A binder for this site on a sulfatase-modifying factor enzyme domain-containing protein from Vibrio has to solve two chemical problems at once. It must cover a patch of leucine, valine, methionine and tryptophan side chains, and it must satisfy the exposed backbone of the strand and chain end running alongside. The binder here was a nanobody, mutated stepwise from the best design so far. All structures and outcomes were computed, and none was confirmed by experiment.

The target sequence: MEHDKAWNRLSYNSAIKVCSDLDMHLVSNSEWQALVDSKVMVNNQWPLQMPYWGDGQMGLFTNGKVSPLKGNTLLNVVCVGK

The starting nanobody: EVQLVESGGGLVQPGGSLRLSCAASGFTISSYSMAWFRQAPGKEREGVSGITSSGGYTYYADSVKGRFTISSDNAKNTVYLQMNSLRPEDTAVYYCARAYIFVGADGFILKADYWGKGTLVTVSS

Predicted starting complex, target first:
């Protein structure tokens, strides 16, 4: 839990860079669905006021919906490592 | 077959230390993120710590940060949890897991796909 605010409201390309700096990547559609279904984001008080960037330039919506968005859209970021 | 076998649990006094080990087989830990979870009696299982497949990044629940250290040894295909300054509230069964680590601005989330059998840690006077 770092105080770095660079993770909020980032363009798609900036979101990719944040994740790659951690040896991670943006979340896939199936990984997002698993997060939403588990309710762990709610339980950990992650921000849900706007969508997150996903792999393939996808907007990941808090209701589980996934759809393409323009890359200059400013969204929240979540990274995943396997 | 994926197997995770924890060891190193036991009875320890408050302020003491224990080192847990998790021997993995059926996969190489250098290819996956690994994690420790714990479950205290009557409570849900909770994430404790995670380590990326590269070993370059580690994550800790706030309740253990500064006291616990996760590490890995690829040559032994083994993950460790060094637990220092133990408290009675650390009493739990500790589980090793193969996991995904999700990282956001406000913290991290661990999602396990394989679990070990667990090892009991009791912190008591």
């Amino acid at each position: 839990m770092e105080h770095d605010k660079a993770w909020n409201r980032l363009s798609y390309n900036s979101a990719i860079k944040v994740c790659s700096d951690l040896d991670m990547h943006l979340v896939s559609n199936s990984e997002w669905q698993a997060l939403v279904d588990s309710k762990v984001m709610v339980n950990n008080q992650w921000p849900l006021q706007m969508p997150y960037w996903g792999d393939g330039q996808m907007g990941l919506f808090t209701n589980g919906k996934v759809s393409p968005l323009k890359g200059n859209t400013l969204l929240n970021v979540v990274c995943v490592g396997k | 077959e994926v197997q995770l076998v924890e060891s190193g649990g036991g009875l320890v006094q408050p302020g003491g230390s224990l080192r847990l080990s998790c021997a993995a087989s059926g996969f190489t830990i250098s290819s996956y993120s690994m994690a420790w979870f714990r479950q205290a009696p009557g409570k849900e299982r909770e994430g404790v710590s995670g380590i990326t497949s590269s070993g370059g990044y580690t994550y800790y629940a706030d309740s253990v940060k500064g006291r616990f250290t996760i590490s890995s040894d690829n040559a032994k295909n083994t993950v460790y949890l060094q637990m220092n300054s133990l408290r009675p509230e650390d009493t739990a069964v500790y589980y090793c897991a193969r996991a995904y680590i999700f990282v956001g601005a406000d913290g991290f989330i661990l999602k396990a796909d394989y679990w070990g059998k667990g090892t009991l840690v009791t912190v008591s006077s």

Residues are numbered sequentially along each chain, without an antibody numbering scheme. At the start, the binder's CDR3 loop paired backbones with the target, I101 with target G81 and V103 with target C79, while CDR1 and CDR2 reached target K82 and the stretch from D21 to M24.

The first design was Y59W/G104V/D106M. The binder's Y59, in CDR2, rested on target M24, while in CDR3, G104 grazed target W7, W46 and V77, and D106 grazed M1 and P47. The variant was predicted to be a severely compromised binder. It had no reliable pose, so the blame could not be placed on any one mutation.

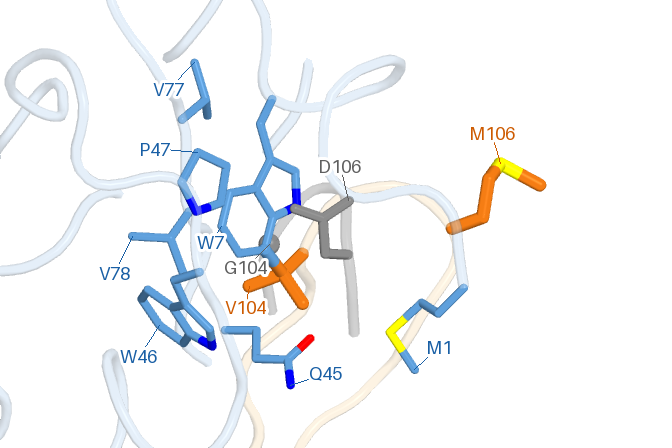
G104V and D106M near target M1, W7, W46, P47 and V77, with old side chains in gray, new ones in orange and target residues in blue. Throughout, dashed lines are the polar contacts of just the one model drawn; the text goes by what most predictions agree on, which may be fewer bonds.

Next came F102Y/G104F/G107S, all in CDR3. F102 lay against target V27, E31, L35, V78 and V80, and both glycines only brushed W46. Affinity was estimated to be higher than that of the starting design, and all three mutations were kept. Y102 held most of the old contacts and added target W46, F104 settled against W46, P47 and Y52, and S107 hydrogen-bonded to W46. Surrounding that tryptophan probably helped, though the credit belongs to the group.

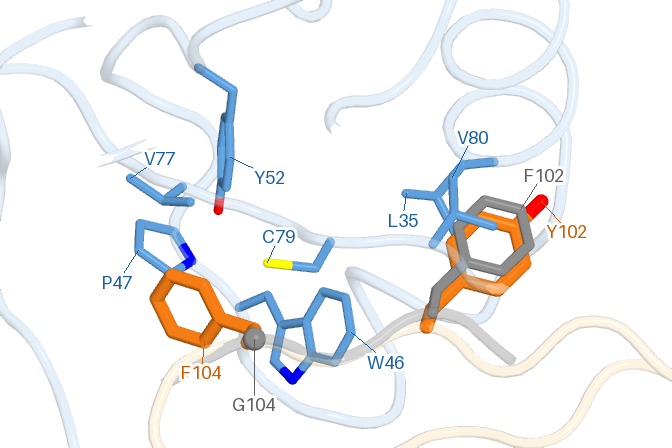
F102Y and G104F among target L35, W46, P47, Y52 and V80.

K111L changed a CDR3 lysine that just reached target S38. It was predicted to enhance affinity and joined the best design so far. The leucine packed against target L35 and S38, and the binder's I109 also met L35. A nonpolar side chain likely suited this helix face better than a charged one.

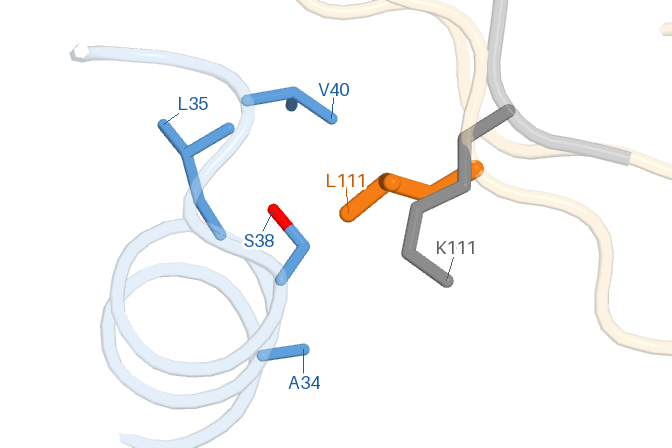
K111L beside target A34, L35, S38 and V40.

Y32P/S54T/L111F touched all three CDRs. Y32 had leaned on target K82, S54 had hydrogen-bonded to D23, and L111 had covered L35 and S38. In the model, the variant behaved as a weaker binder. P32 and T54 hardly reached the old partners, and F111 only skimmed target A34. With contact thinning at every site, no single culprit stood out.

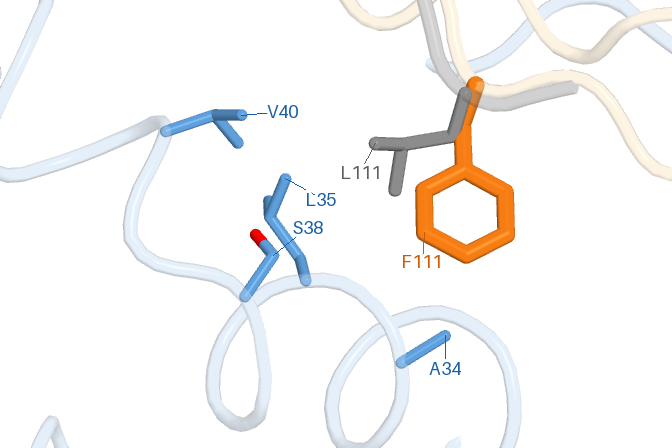
L111F beside target A34, L35, S38 and V40.

I109G removed a CDR3 side chain that lay on target L35, V40, N44 and W46. Predicted affinity rose above that of the best design so far, and the glycine was carried forward. G109 made little contact itself, but the binder's framework residue E44 gained a salt bridge to target K39, and L111 shifted from L35 to A34. Losing bulk may have let the nanobody seat itself more comfortably.

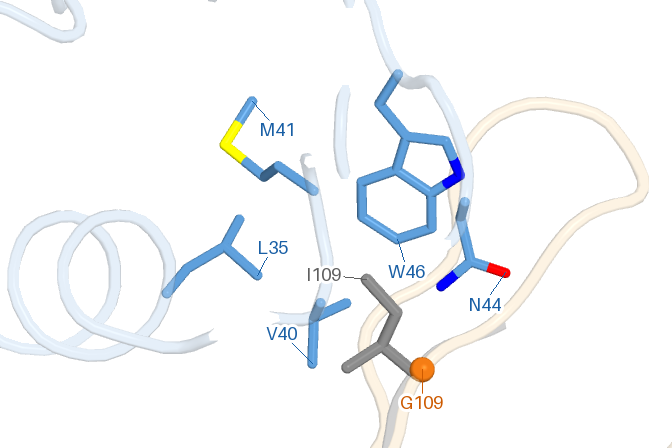
I109G near target L35, V40, M41, N44 and W46.

In D106L/S107I/G109I, the aspartate had no lasting partner, the serine was hydrogen-bonded to target W46, and the glycine grazed V40 and W46. The set was predicted to lower affinity sharply. L106 found nothing to hold, I107 traded W46 for target M1, and I109 packed on V40 and W46. The salt bridge vanished, as did the hydrogen bonds from binder S33 to the target's K82 backbone. The added hydrophobic bulk apparently cost polar contacts elsewhere.

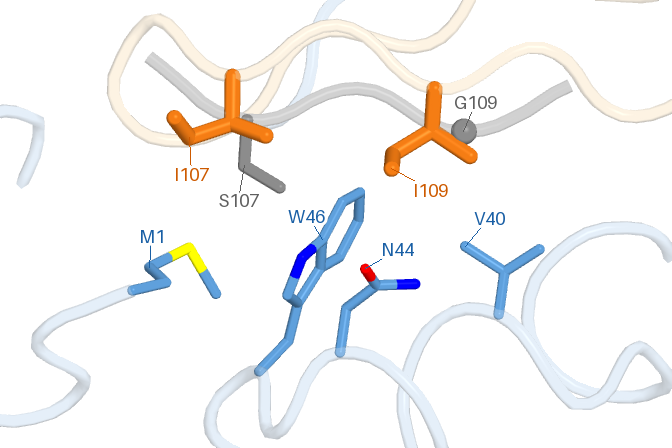
S107I and G109I with target M1, V40, N44 and W46.

Y102M replaced a ring that by now touched target V27, E31, L35, W46, V78 and V80 and hydrogen-bonded to the E31 backbone. The variant was modelled as a poorer binder. Methionine kept L35, W46 and V80 but lost the rest, suggesting that a slender chain could not fill the space as a ring did.

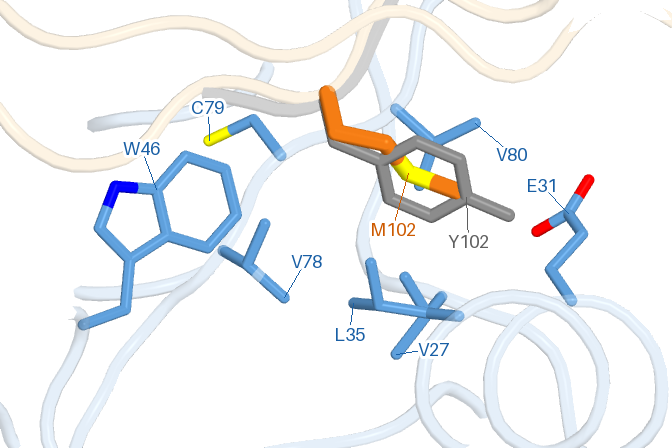
Y102M among target V27, E31, L35, W46, V78 and V80.

Y102R put arginine in place of the same tyrosine, between the target's helix and strand. Estimated affinity fell far below that of the best design so far, and no dependable pose emerged. Burying a charge among these largely nonpolar side chains was probably too costly.

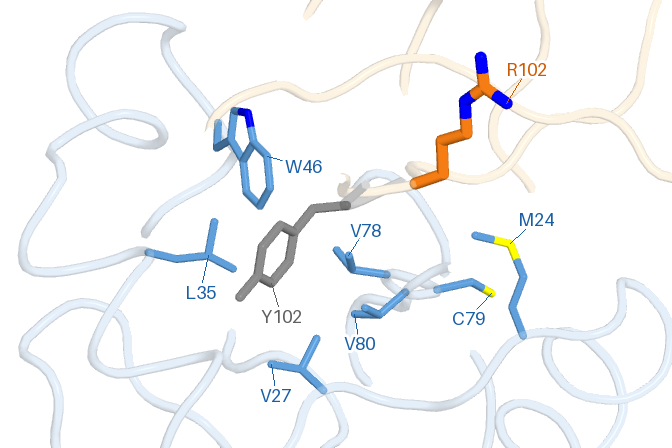
Y102R among target V27, L35, W46, V78 and V80.

F104S removed the ring resting on target W7, W46, P47, Y52 and V77. The mutation was predicted to preserve affinity, and F104 stayed. Serine hydrogen-bonded to the backbones of target W7 and V77 and touched A6, W46 and V78, while the binder's F108 backbone bonded to target N44. Polar contacts seem to have made up for the lost packing.

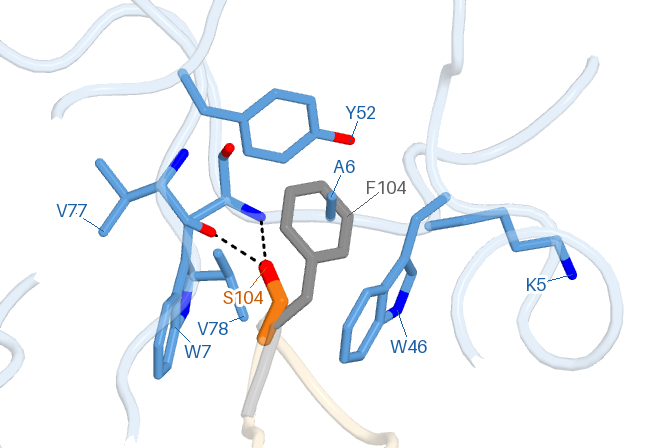
F104S near target A6, W7, W46, Y52, V77 and V78.

S54R altered the CDR2 serine that hydrogen-bonded to target D23. The variant was computed to bind about as well as the best design so far and was not adopted. Arginine barely reached D23 and formed no salt bridge, so the original bond was probably dispensable.

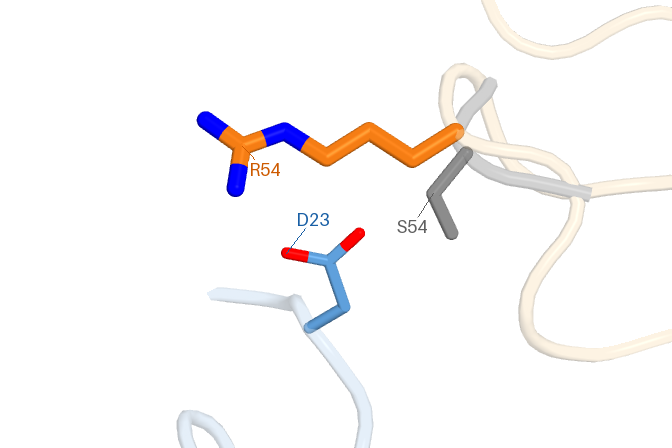
S54R beside target D23.

Y59H exchanged the CDR2 ring on target M24 for a smaller, more polar one. Affinity was estimated to be much lower. Histidine held no stable contact, and the binder's Y57 moved onto M24, giving up its bond to the target's D21 backbone. The S33 backbone pairing with target K82 and the salt bridge also went. Y59 may therefore help set the whole binder's position.

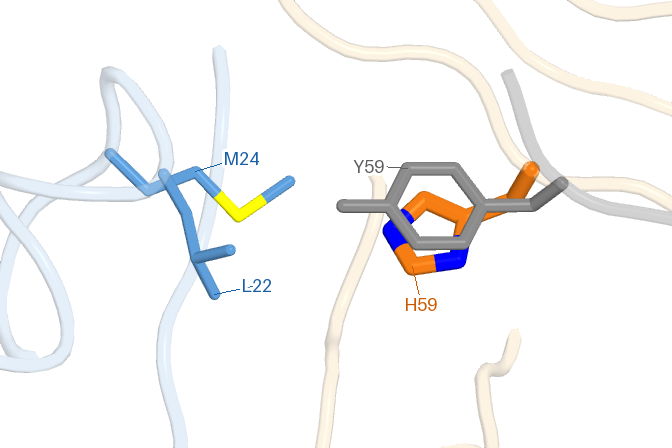
Y59H near target L22 and M24.

Y102I/F104W/F108L recast the aromatic side chains of CDR3. Y102 spanned target V27, E31, L35, W46, V78 and V80, F104 covered W7, W46, P47, Y52 and V77, and F108 brushed N44 and W46. The combination was predicted to weaken binding greatly. I102 reached only L35, W46 and V78, W104 swapped Y52 and V77 for V78, and L108 stayed peripheral. Losing the ring at 102 was a plausible cause, given the methionine result, but was not isolated here.

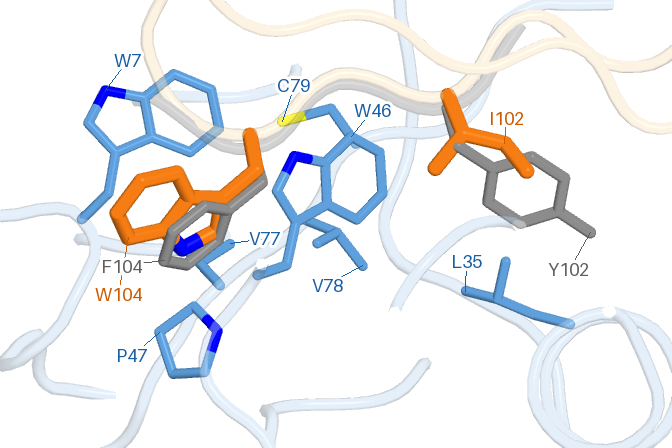
Y102I and F104W among target W7, L35, W46, P47 and V78.

S33D/S53V/Y59F changed CDR1 and CDR2 together. S33 had hydrogen-bonded to the backbones of target G81 and K82, S53 had grazed K82, and Y59 had covered M24. The model treated the variant as a far poorer binder and gave no trustworthy pose. An aspartate may sit badly against backbone carbonyls, though either other mutation could have contributed.

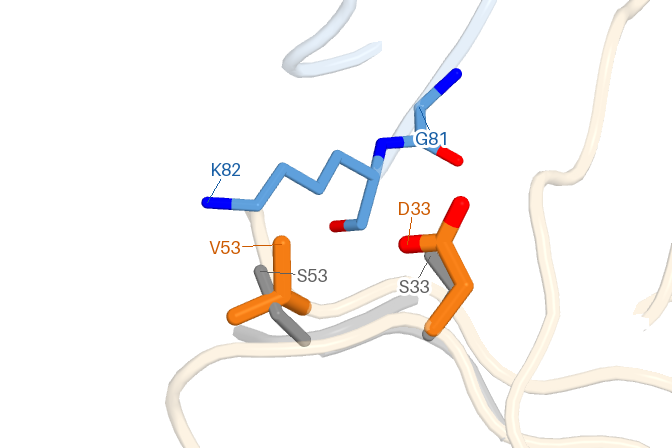
S33D and S53V, laid onto the earlier design's pose, beside target G81 and K82.

Y100F took only a hydroxyl from a CDR3 ring lying on target V80 and K82. Predicted affinity dropped steeply. The phenylalanine left K82 and contacted E31, A34, L35 and V80, while binder S33 lost its bonds to K82 and the salt bridge broke. The hydroxyl had no hydrogen bond to the target, so the explanation is uncertain, but it may have kept the ring from drifting toward the helix.

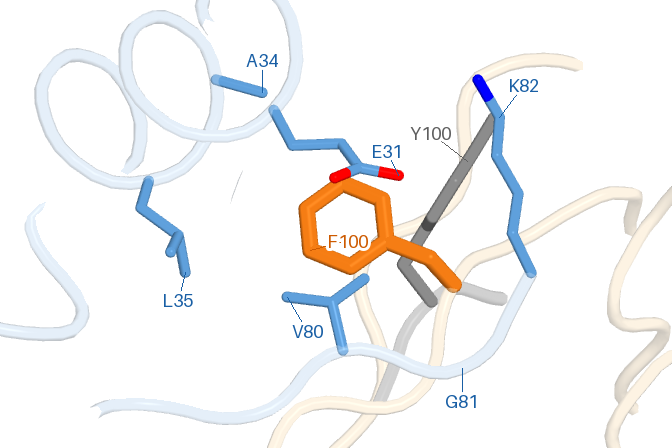
Y100F among target E31, A34, L35, V80 and K82.

F108K altered a CDR3 residue that only skimmed target N44 and W46. It was predicted to lower affinity. Lysine found no steady partner, and the S33 backbone pairing, the salt bridge and the Y57 bond to target D21 were lost. The phenylalanine may have supported the loop's shape, which its slight target contact would not reveal.

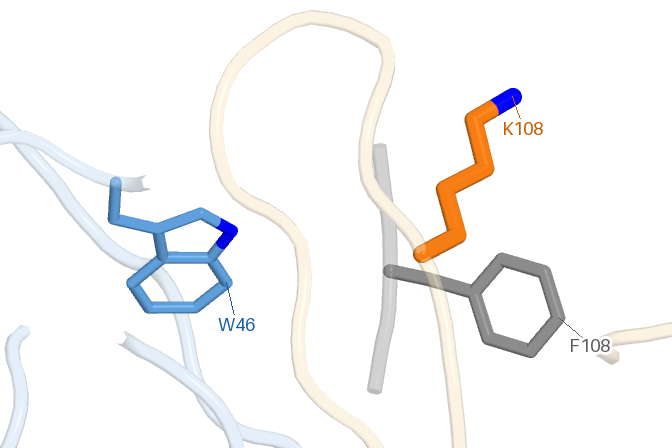
F108K near target W46.

S31Q lengthened a CDR1 side chain that scarcely reached target K82. Estimated affinity was close to that of the best design so far, which remained in place. Glutamine was just as marginal, consistent with a position at the rim.

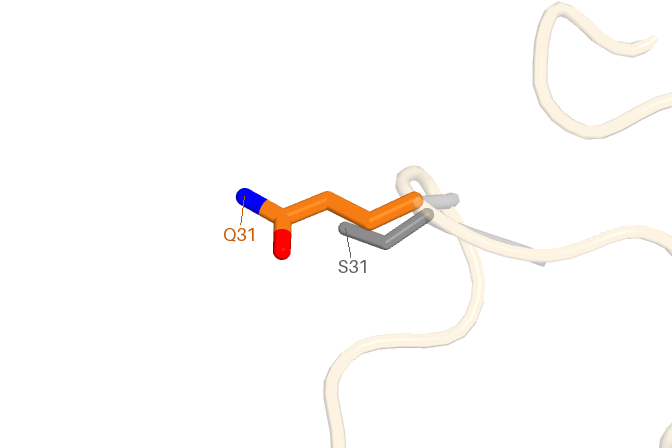
S31Q, with no target residue close enough to be drawn.

S53D added a negative charge where a CDR2 serine grazed target K82. The variant was modelled as an equivalent binder and was not kept. Aspartate formed no salt bridge with the lysine, and binder S33 lost its side-chain bond to the K82 backbone at no evident cost. Proximity to an opposite charge was apparently not enough.

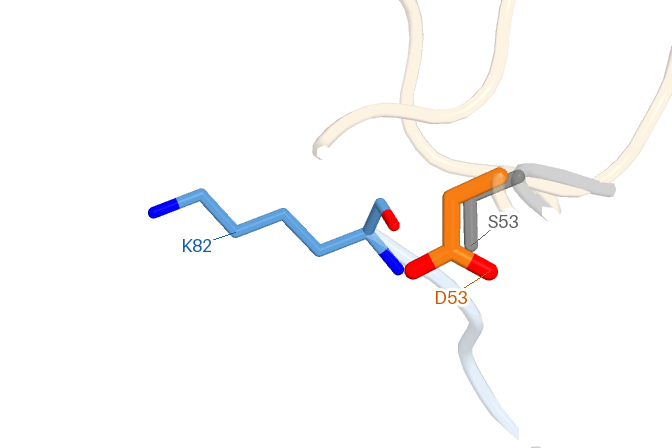
S53D beside target K82.

S31K placed a positive charge at the CDR1 serine near target K82. It was predicted to leave affinity about the same, and the serine stayed. Lysine also made only glancing contact, and S33 again lost its side-chain bond to K82. Like glutamine, it probably had room to point into solvent.

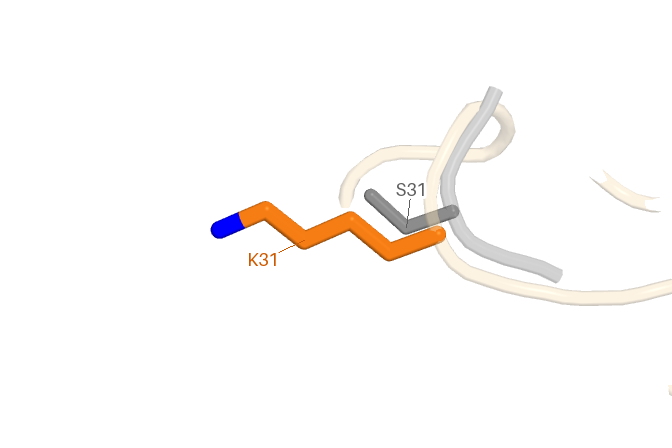
S31K, with no target residue close enough to be drawn.

The best design overall carried F102Y/G104F/G107S/I109G/K111L. It had a confidently modelled interface and was predicted to bind far better than the starting nanobody.

Its sequence: EVQLVESGGGLVQPGGSLRLSCAASGFTISSYSMAWFRQAPGKEREGVSGITSSGGYTYYADSVKGRFTISSDNAKNTVYLQMNSLRPEDTAVYYCARAYIYVFADSFGLLADYWGKGTLVTVSS

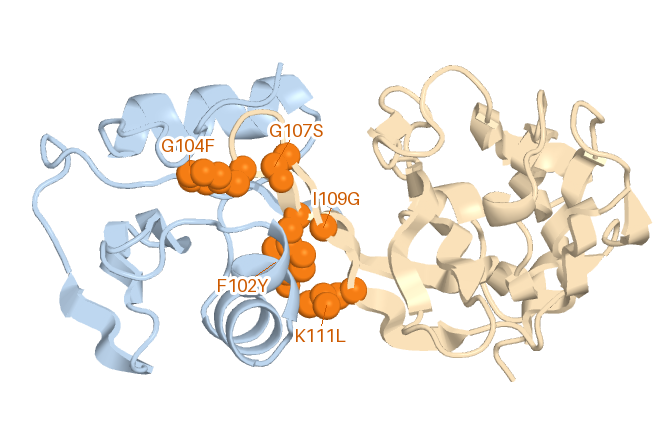
The final complex, with the target in pale blue, the binder in pale orange and side chains that differ from the start as orange spheres.

For this target, the predictions favor a CDR3 whose residues 101 and 103 pair backbones with target G81 and C79, flanked by rings. Binder position 102 preferred an aromatic side chain against target V27, L35, W46, V78 and V80. Tyrosine was favored at 100, on target V80 and K82, and at 59, on target M24. The best design also used leucine at 111 against the helix, glycine at 109 with a nearby salt bridge from binder E44 to target K39, and serines at 33 and 107 to bond with the target's chain end and W46.

Binder position 104 accepted either phenylalanine packing or serine hydrogen bonds, and the substitutions tried singly at 31, 53 and 54 made little difference. The predictions argue against methionine or arginine at 102, histidine at 59, phenylalanine at 100, lysine at 108 and a bulky isoleucine at 109. They also discourage disturbing the backbone pairing of binder S33 with target K82, whose loss repeatedly accompanied weaker predicted binding.